# Fitting a nanobody to Holliday junction resolvase

Our target is Holliday junction resolvase, an enzyme that cuts four-way DNA junctions. The site combines helices rich in charged and polar side chains with a proline-rich loop.

Here is the target: MSTDKSIEIWDQVILGEPASKANSRRLVTIGGKPRVIKSKKALEYSKHFEQQARPPAEPITGDVKLAVTIWYATRRPDLDPSLIMDLLQKVGVIENDRQIKEIHAVHDLDKENPRAAIRITKLTAD

And here is our starting binder, a nanobody: QVQLVESGGGLVQAEGSLRLSCLVSGDIDDPYYWGWYRQAPGKQREFVARILIYGKAVYADSVRGRFTISKDNSKKTLYLQMGSLQPEDTAVYYCRLTSGGSYWGQGTQVTVSS

Predicted structure:
Amino acid sequence: MSTDKSIEIWDQVILGEPASKANSRRLVTIGGKPRVIKSKKALEYSKHFEQQARPPAEPITGDVKLAVTIWYATRRPDLDPSLIMDLLQKVGVIENDRQIKEIHAVHDLDKENPRAAIRITKLTAD
Amino acid sequence: QVQLVESGGGLVQAEGSLRLSCLVSGDIDDPYYWGWYRQAPGKQREFVARILIYGKAVYADSVRGRFTISKDNSKKTLYLQMGSLQPEDTAVYYCRLTSGGSYWGQGTQVTVSS
């Protein structure tokens, strides 16, 4: 059965360099107990992501594909879209990052303008 | 267990105002976002407004400029200030909190007469 359907798409460029998974959390001791908190870089990126985001009125439902290009300021960070995936859920572009069934991610370099180009495309049922 | 209780609904004349409240109870360590939805008779529930973790508000086009969402984390309360109300705003209004899953209140009726 041919299933060519209209594809629901959201895309946006978000300025700033996302934190890597290794640098997004810190283990600290509070009152003698270990606790996990967001690193300063991850917290600042998350606030700036929220301020820039233009989510749809309704989160996209169903299975989606994520296409993302991340321009890092240096070559040192590994390609890691996981904080962006978390933030897409938190700002309401999607309901749950479990909806992401396919990822196409690209590492690039831009020393002066680190950023992410992000596209969410609703997958057709098959 | 997390519970949401809406209040502040009622009957109001067109062009009037109402303020809805949603009290959140239970253990929530890190709520991700809060919002209001509404459902008019015979229609699907629709998004009204949400407020994100760091305070950015997002509105449906139909309410932008007339409604204001806000929160008070210390009181665990979400608010919706509704102004310039019209009969088409008549609906049951629901509070929603998303934090790994979704929690919904039971709703509060808002009726706008002409």

Numbering runs sequentially along each chain, without an antibody scheme. Every structure and every change in binding comes from computation, and none was measured.

At the start, the binder's CDR2 loop surrounds target Glu50 with backbone hydrogen bonds, while CDR1 rests against target Lys90. We compare each design with the parent sequence, meaning the best one so far.

## CDR2 and the surface around target Glu50

We begin with K56T, which is predicted to be advantageous. Binder Lys56 hydrogen-bonds to the backbone of target Gln51 and Ala53. Threonine gives up those bonds, keeps its backbone bond to target Glu50, and adds a side-chain bond to it. A short hydroxyl-bearing residue plausibly suits this carboxylate better than a long, flexible one. We carry K56T forward.

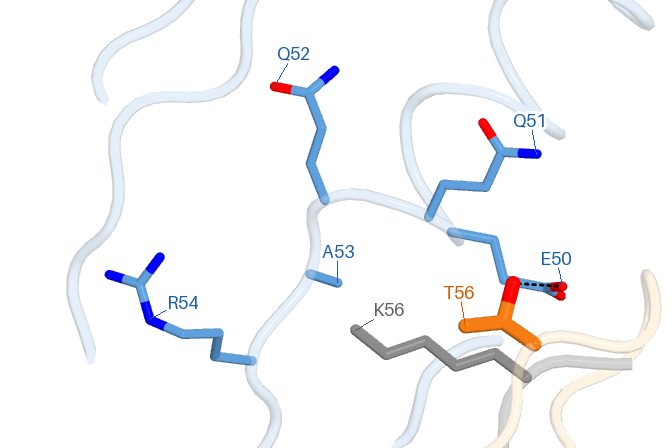
K56T beside target Glu50, Gln51 and Ala53, with the old side chain gray, the new one orange and target residues blue. Dashes in these pictures mark polar contacts in a single prediction; the text goes by what most predictions agree on, which may be fewer bonds.

Next come R50V and G55Y, together predicted to be severely damaging. In the parent sequence, Arg50 hydrogen-bonds to the backbone of target Pro56 and Ala57, and the Gly55 backbone bonds to target Glu50. The variant cannot be placed reliably. Valine cannot replace arginine's bonds, and tyrosine may crowd the turn, but we cannot separate these effects.

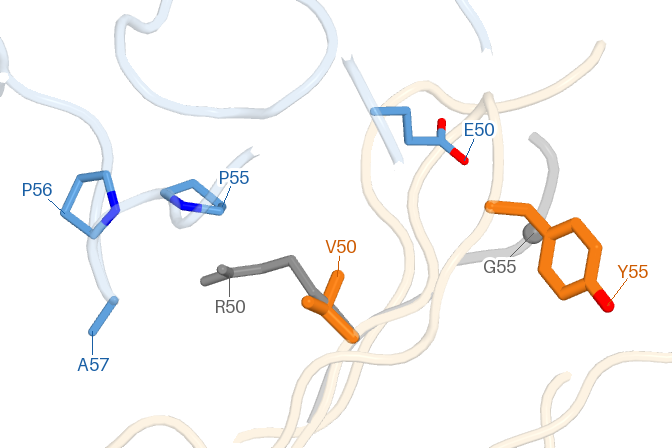
R50V and G55Y laid onto the parent's pose, near target Glu50, Pro56 and Ala57.

Pairing Y33L with R50Y is also predicted to be highly damaging. Binder Tyr33 normally lies against target Lys90 and Gly92; now no convincing complex emerges. Losing that ring, the arginine's bonds, or both could be responsible.

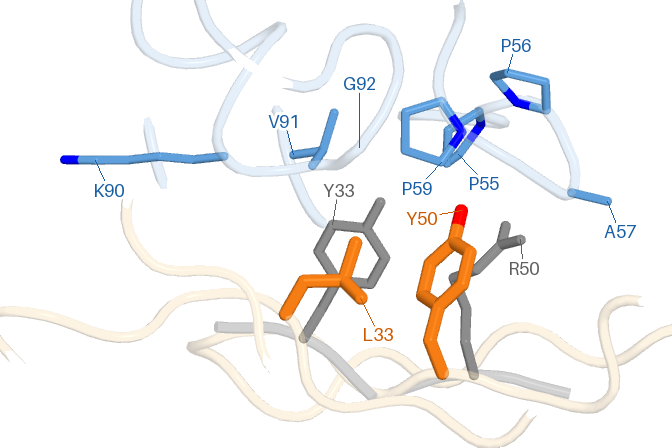
Y33L and R50Y with target Pro56, Ala57, Lys90 and Gly92.

## The CDR2 tip and its partners

Y54V with R96I is predicted to be damaging. Binder Tyr54 spreads across target Leu43, Ser46, Lys47 and Glu50, whereas valine reaches only Glu50 and Gln51. In CDR3, isoleucine removes Arg96's salt bridge to target Glu58. The binder moves, and new CDR1 contacts with target Gln89 and Lys90 apparently fail to compensate.

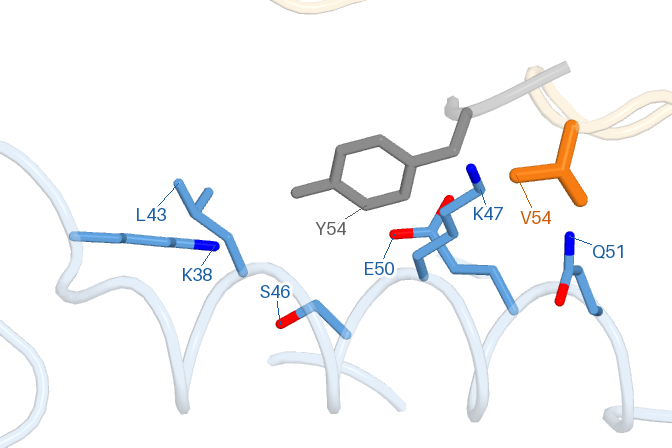
Y54V among target Leu43, Ser46, Lys47, Glu50 and Gln51.

What about Y54L alone? It is predicted to be severely damaging, and leaves no dependable binding arrangement. Leucine is hydrophobic too, so the target helix probably favors something more particular to tyrosine, such as its broad, flat ring.

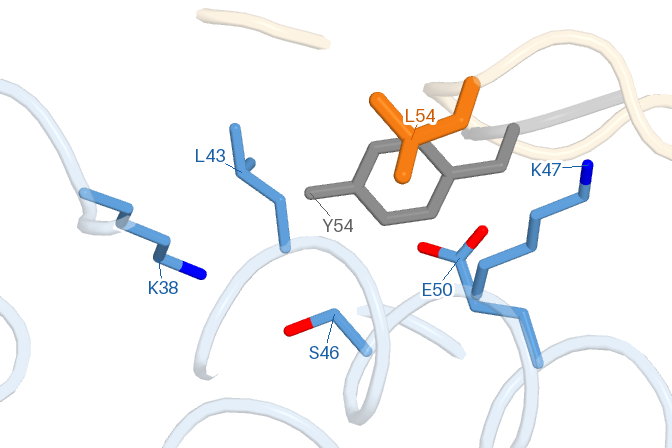
Y54L facing target Leu43, Ser46, Lys47 and Glu50.

The design combining R50Q and Y54V is predicted to be very damaging as well. We have no trustworthy complex to inspect. Glutamine may be too short to reach the target loop as arginine does, while valine again removes the ring from the helix.

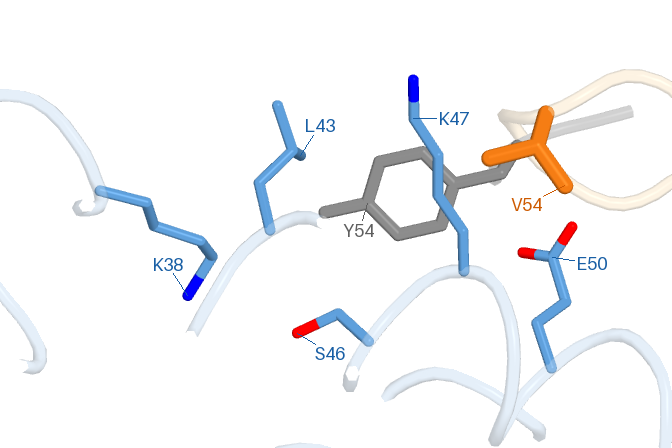
Y54V laid onto the parent's pose, near target Leu43, Ser46, Lys47 and Glu50.

## Between target Glu50, Lys90 and Val91

L52D is predicted to be strongly damaging. Binder Leu52 sits against target Glu50 and Val91, and with aspartate the binder finds no credible placement. A negative charge beside a glutamate and a hydrophobic valine is a likely cause.

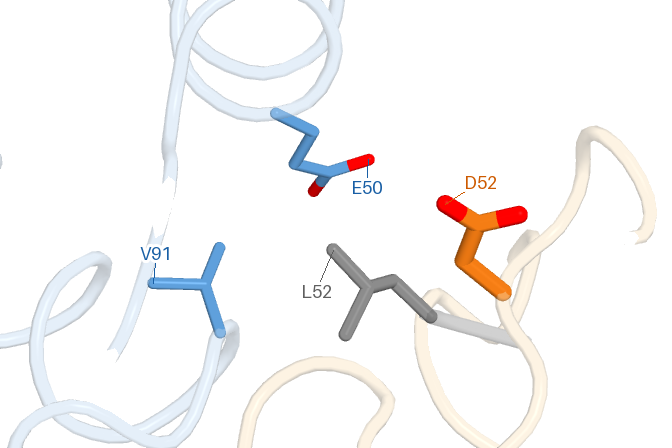
L52D beside target Glu50 and Val91.

Now take I53K with T56A, predicted to be severely damaging. Binder Ile53 contacts target Lys90 and bonds through its backbone to Glu50; lysine merely grazes that glutamate. Alanine still touches it but loses threonine's hydrogen bonds. The binder repositions, and its Arg50 lets go of the target loop. Either mutation could start this unravelling.

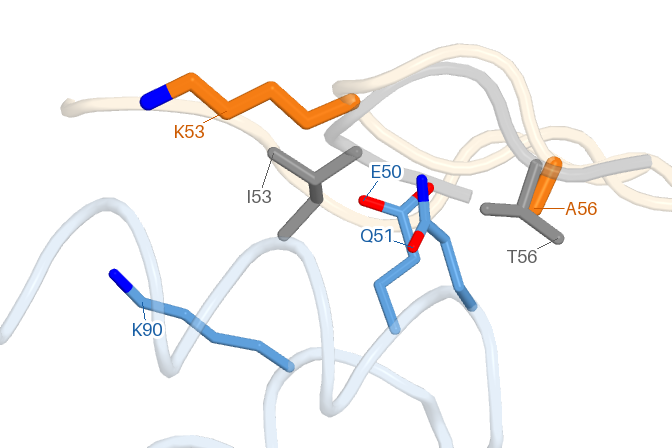
I53K and T56A with target Glu50, Gln51 and Lys90.

On its own, I53Y is predicted to be tolerated, with essentially no change. Tyrosine preserves both the backbone bond to target Glu50 and the contact with Lys90, suggesting room for a larger uncharged residue. Binder Tyr32 gains contacts with target Gln89 and Lys90 without evident benefit, so the parent sequence keeps isoleucine.

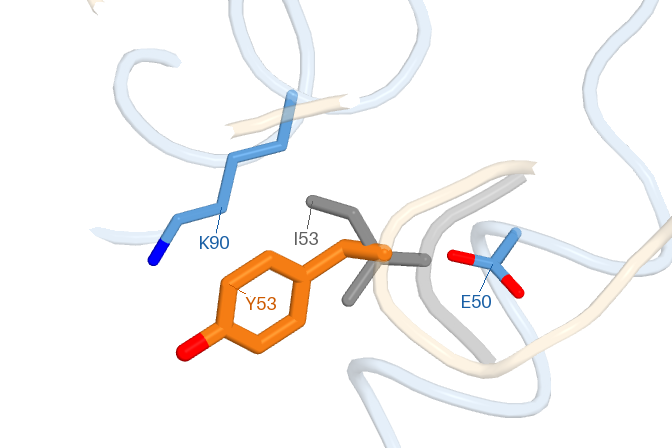
I53Y near target Glu50 and Lys90.

Together, I53E and R96K are predicted to be damaging. Binder Glu53 retains the backbone bond and forms a salt bridge with target Lys38. But binder Lys96, despite its charge, does not maintain the bridge to target Glu58. The binder shifts, and its Tyr37 loses a hydrogen bond to the backbone of target Ala57. Arginine's reach may matter, though this pair does not isolate it.

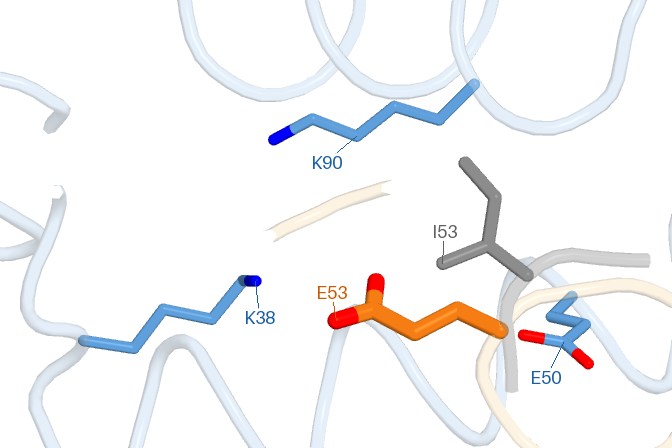
I53E with target Lys38, Glu50 and Lys90.

L52K plus Y54T is predicted to be highly damaging. The binder's position becomes uncertain, so we can only infer why: a charge arrives beside target Val91 just as the ring covering the helix disappears.

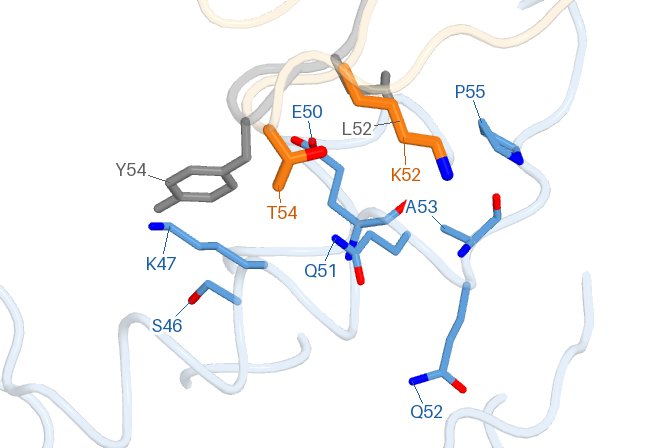
L52K and Y54T laid onto the parent's pose, near target Ser46, Lys47, Glu50 and Gln51.

For L52N with I53V, the predicted effect is again severely damaging, with no well-defined complex. Valine is a conservative replacement, which casts suspicion on the polar asparagine near target Val91, although neither is tested alone. The parent sequence still carries only K56T.

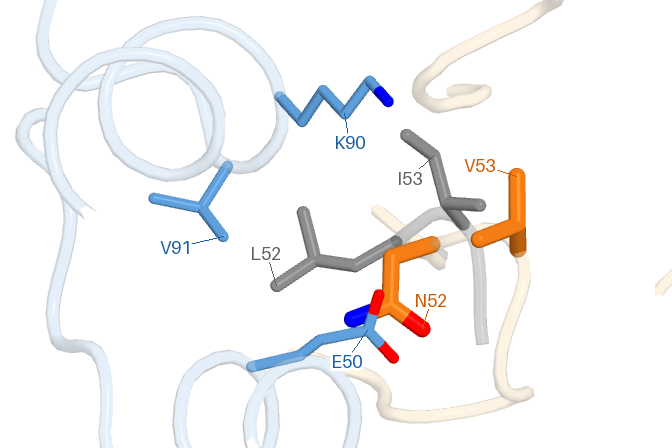
L52N and I53V laid onto the parent's pose, beside target Glu50, Lys90 and Val91.

## The flanks of CDR2, and CDR3

V58I with G100R is predicted to be advantageous. Binder Val58 makes no lasting target contact, but the longer isoleucine reaches target Pro55, a natural nonpolar partner. Binder Gly100 brushes target Glu95, while arginine there finds no consistent partner.

Elsewhere, binder Asp30 gains a salt bridge to target Lys90, and Tyr32 settles against target Gln89 and Lys90. Binder Ile53 leaves that lysine, and Tyr37 loses its bond to target Ala57. We cannot divide the credit, and both mutations enter the parent sequence.

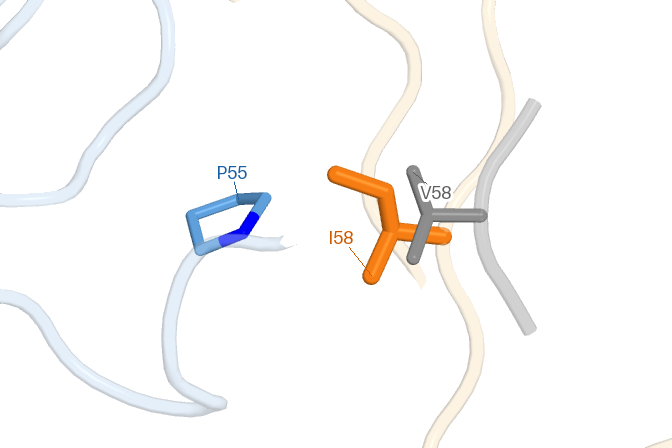
V58I next to target Pro55.

Combining I53Y with T56P is predicted to be severely damaging. Both positions disengage from target Glu50, the binder moves, and its Tyr54 loses target Leu43 and Ser46. Since I53Y is tolerated in the earlier parent, proline is the likelier cause: it has neither a backbone NH nor a hydroxyl to offer the glutamate.

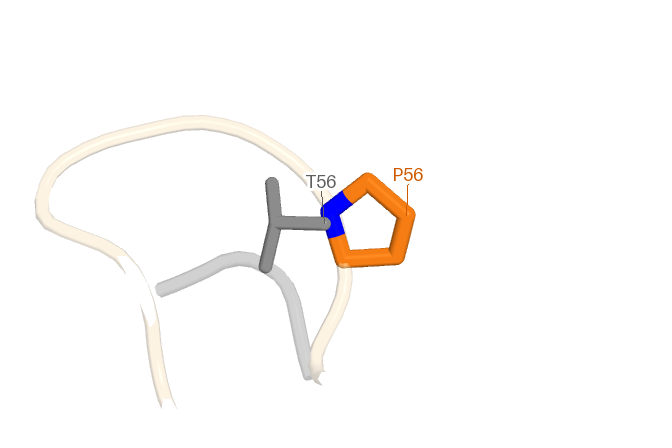
T56P, with the parent binder laid onto the new pose and no target residue close enough to draw.

R100K is predicted to be tolerated, an effectively neutral exchange. Neither side chain holds a persistent target contact, which fits that indifference. Arg100 stays in the parent sequence.

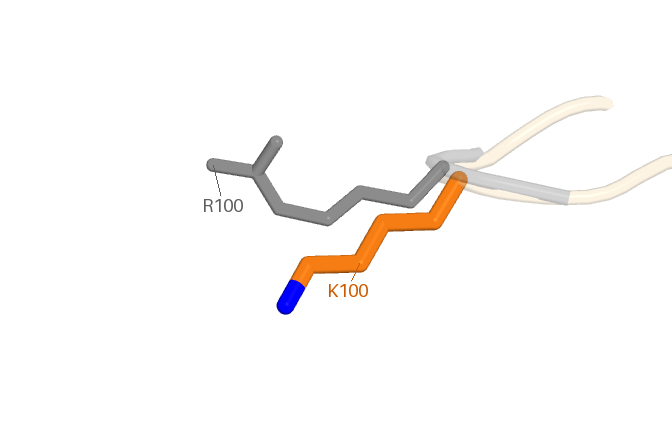
R100K, with no target residue near enough to show.

Then we have L52G with T98V, predicted to be advantageous. Glycine gives up leucine's packing and only skims target Glu50, while binder position 98 has no stable target contact before or after. Binder Thr56 gains contact with target Gln51, but Tyr33 loses target Lys90, and binder Arg100 approaches the like-charged target Arg98.

These contacts do not explain the gain. Perhaps glycine lets CDR2 relax without introducing a polar side chain, as aspartate, lysine and asparagine do. Both mutations are kept.

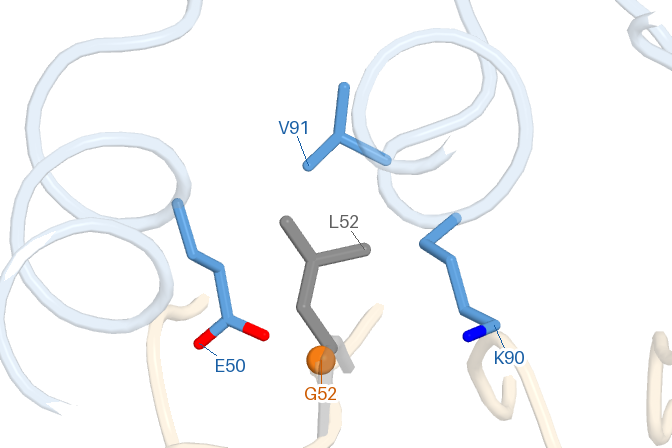
L52G with target Glu50, Lys90 and Val91.

## The whole interface

That design is the best overall, carrying L52G, K56T, V58I, T98V and G100R. Its predicted binding is far better than the start's, with moderate confidence in the modelled interface.

Here is its sequence: QVQLVESGGGLVQAEGSLRLSCLVSGDIDDPYYWGWYRQAPGKQREFVARIGIYGTAIYADSVRGRFTISKDNSKKTLYLQMGSLQPEDTAVYYCRLVSRGSYWGQGTQVTVSS

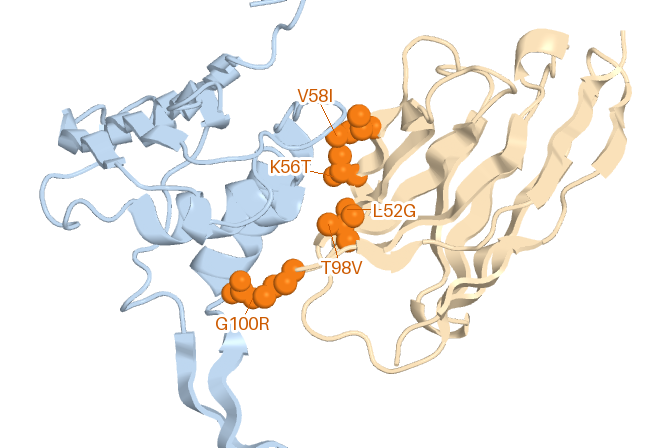
The final complex, with the target pale blue, the binder pale orange and side chains that differ from the start as orange spheres.

So what does this target want? The predictions favor a CDR2 that cradles target Glu50 with the backbone of binder positions 53 to 56, helped by a threonine hydroxyl at 56. They favor tyrosine at 54 against the helix, and accept isoleucine or tyrosine at 53.

Around that core, the favored designs retain binder Arg50 for the target loop's backbone and Arg96 for target Glu58, though neither is mutated alone. The best also sets nonpolar Ile58 against target Pro55, and uses CDR1's acidic Asp30 and aromatic Tyr32 and Tyr33 along target Gln89 to Gly92.

On the binder, the predictions argue against charged or polar side chains at 52, where leucine or glycine can serve, and against smaller nonaromatic ones at 54. More tentatively, since the evidence comes from paired mutations, they disfavor charge at 53, bulk in place of Gly55, and alanine or proline at 56.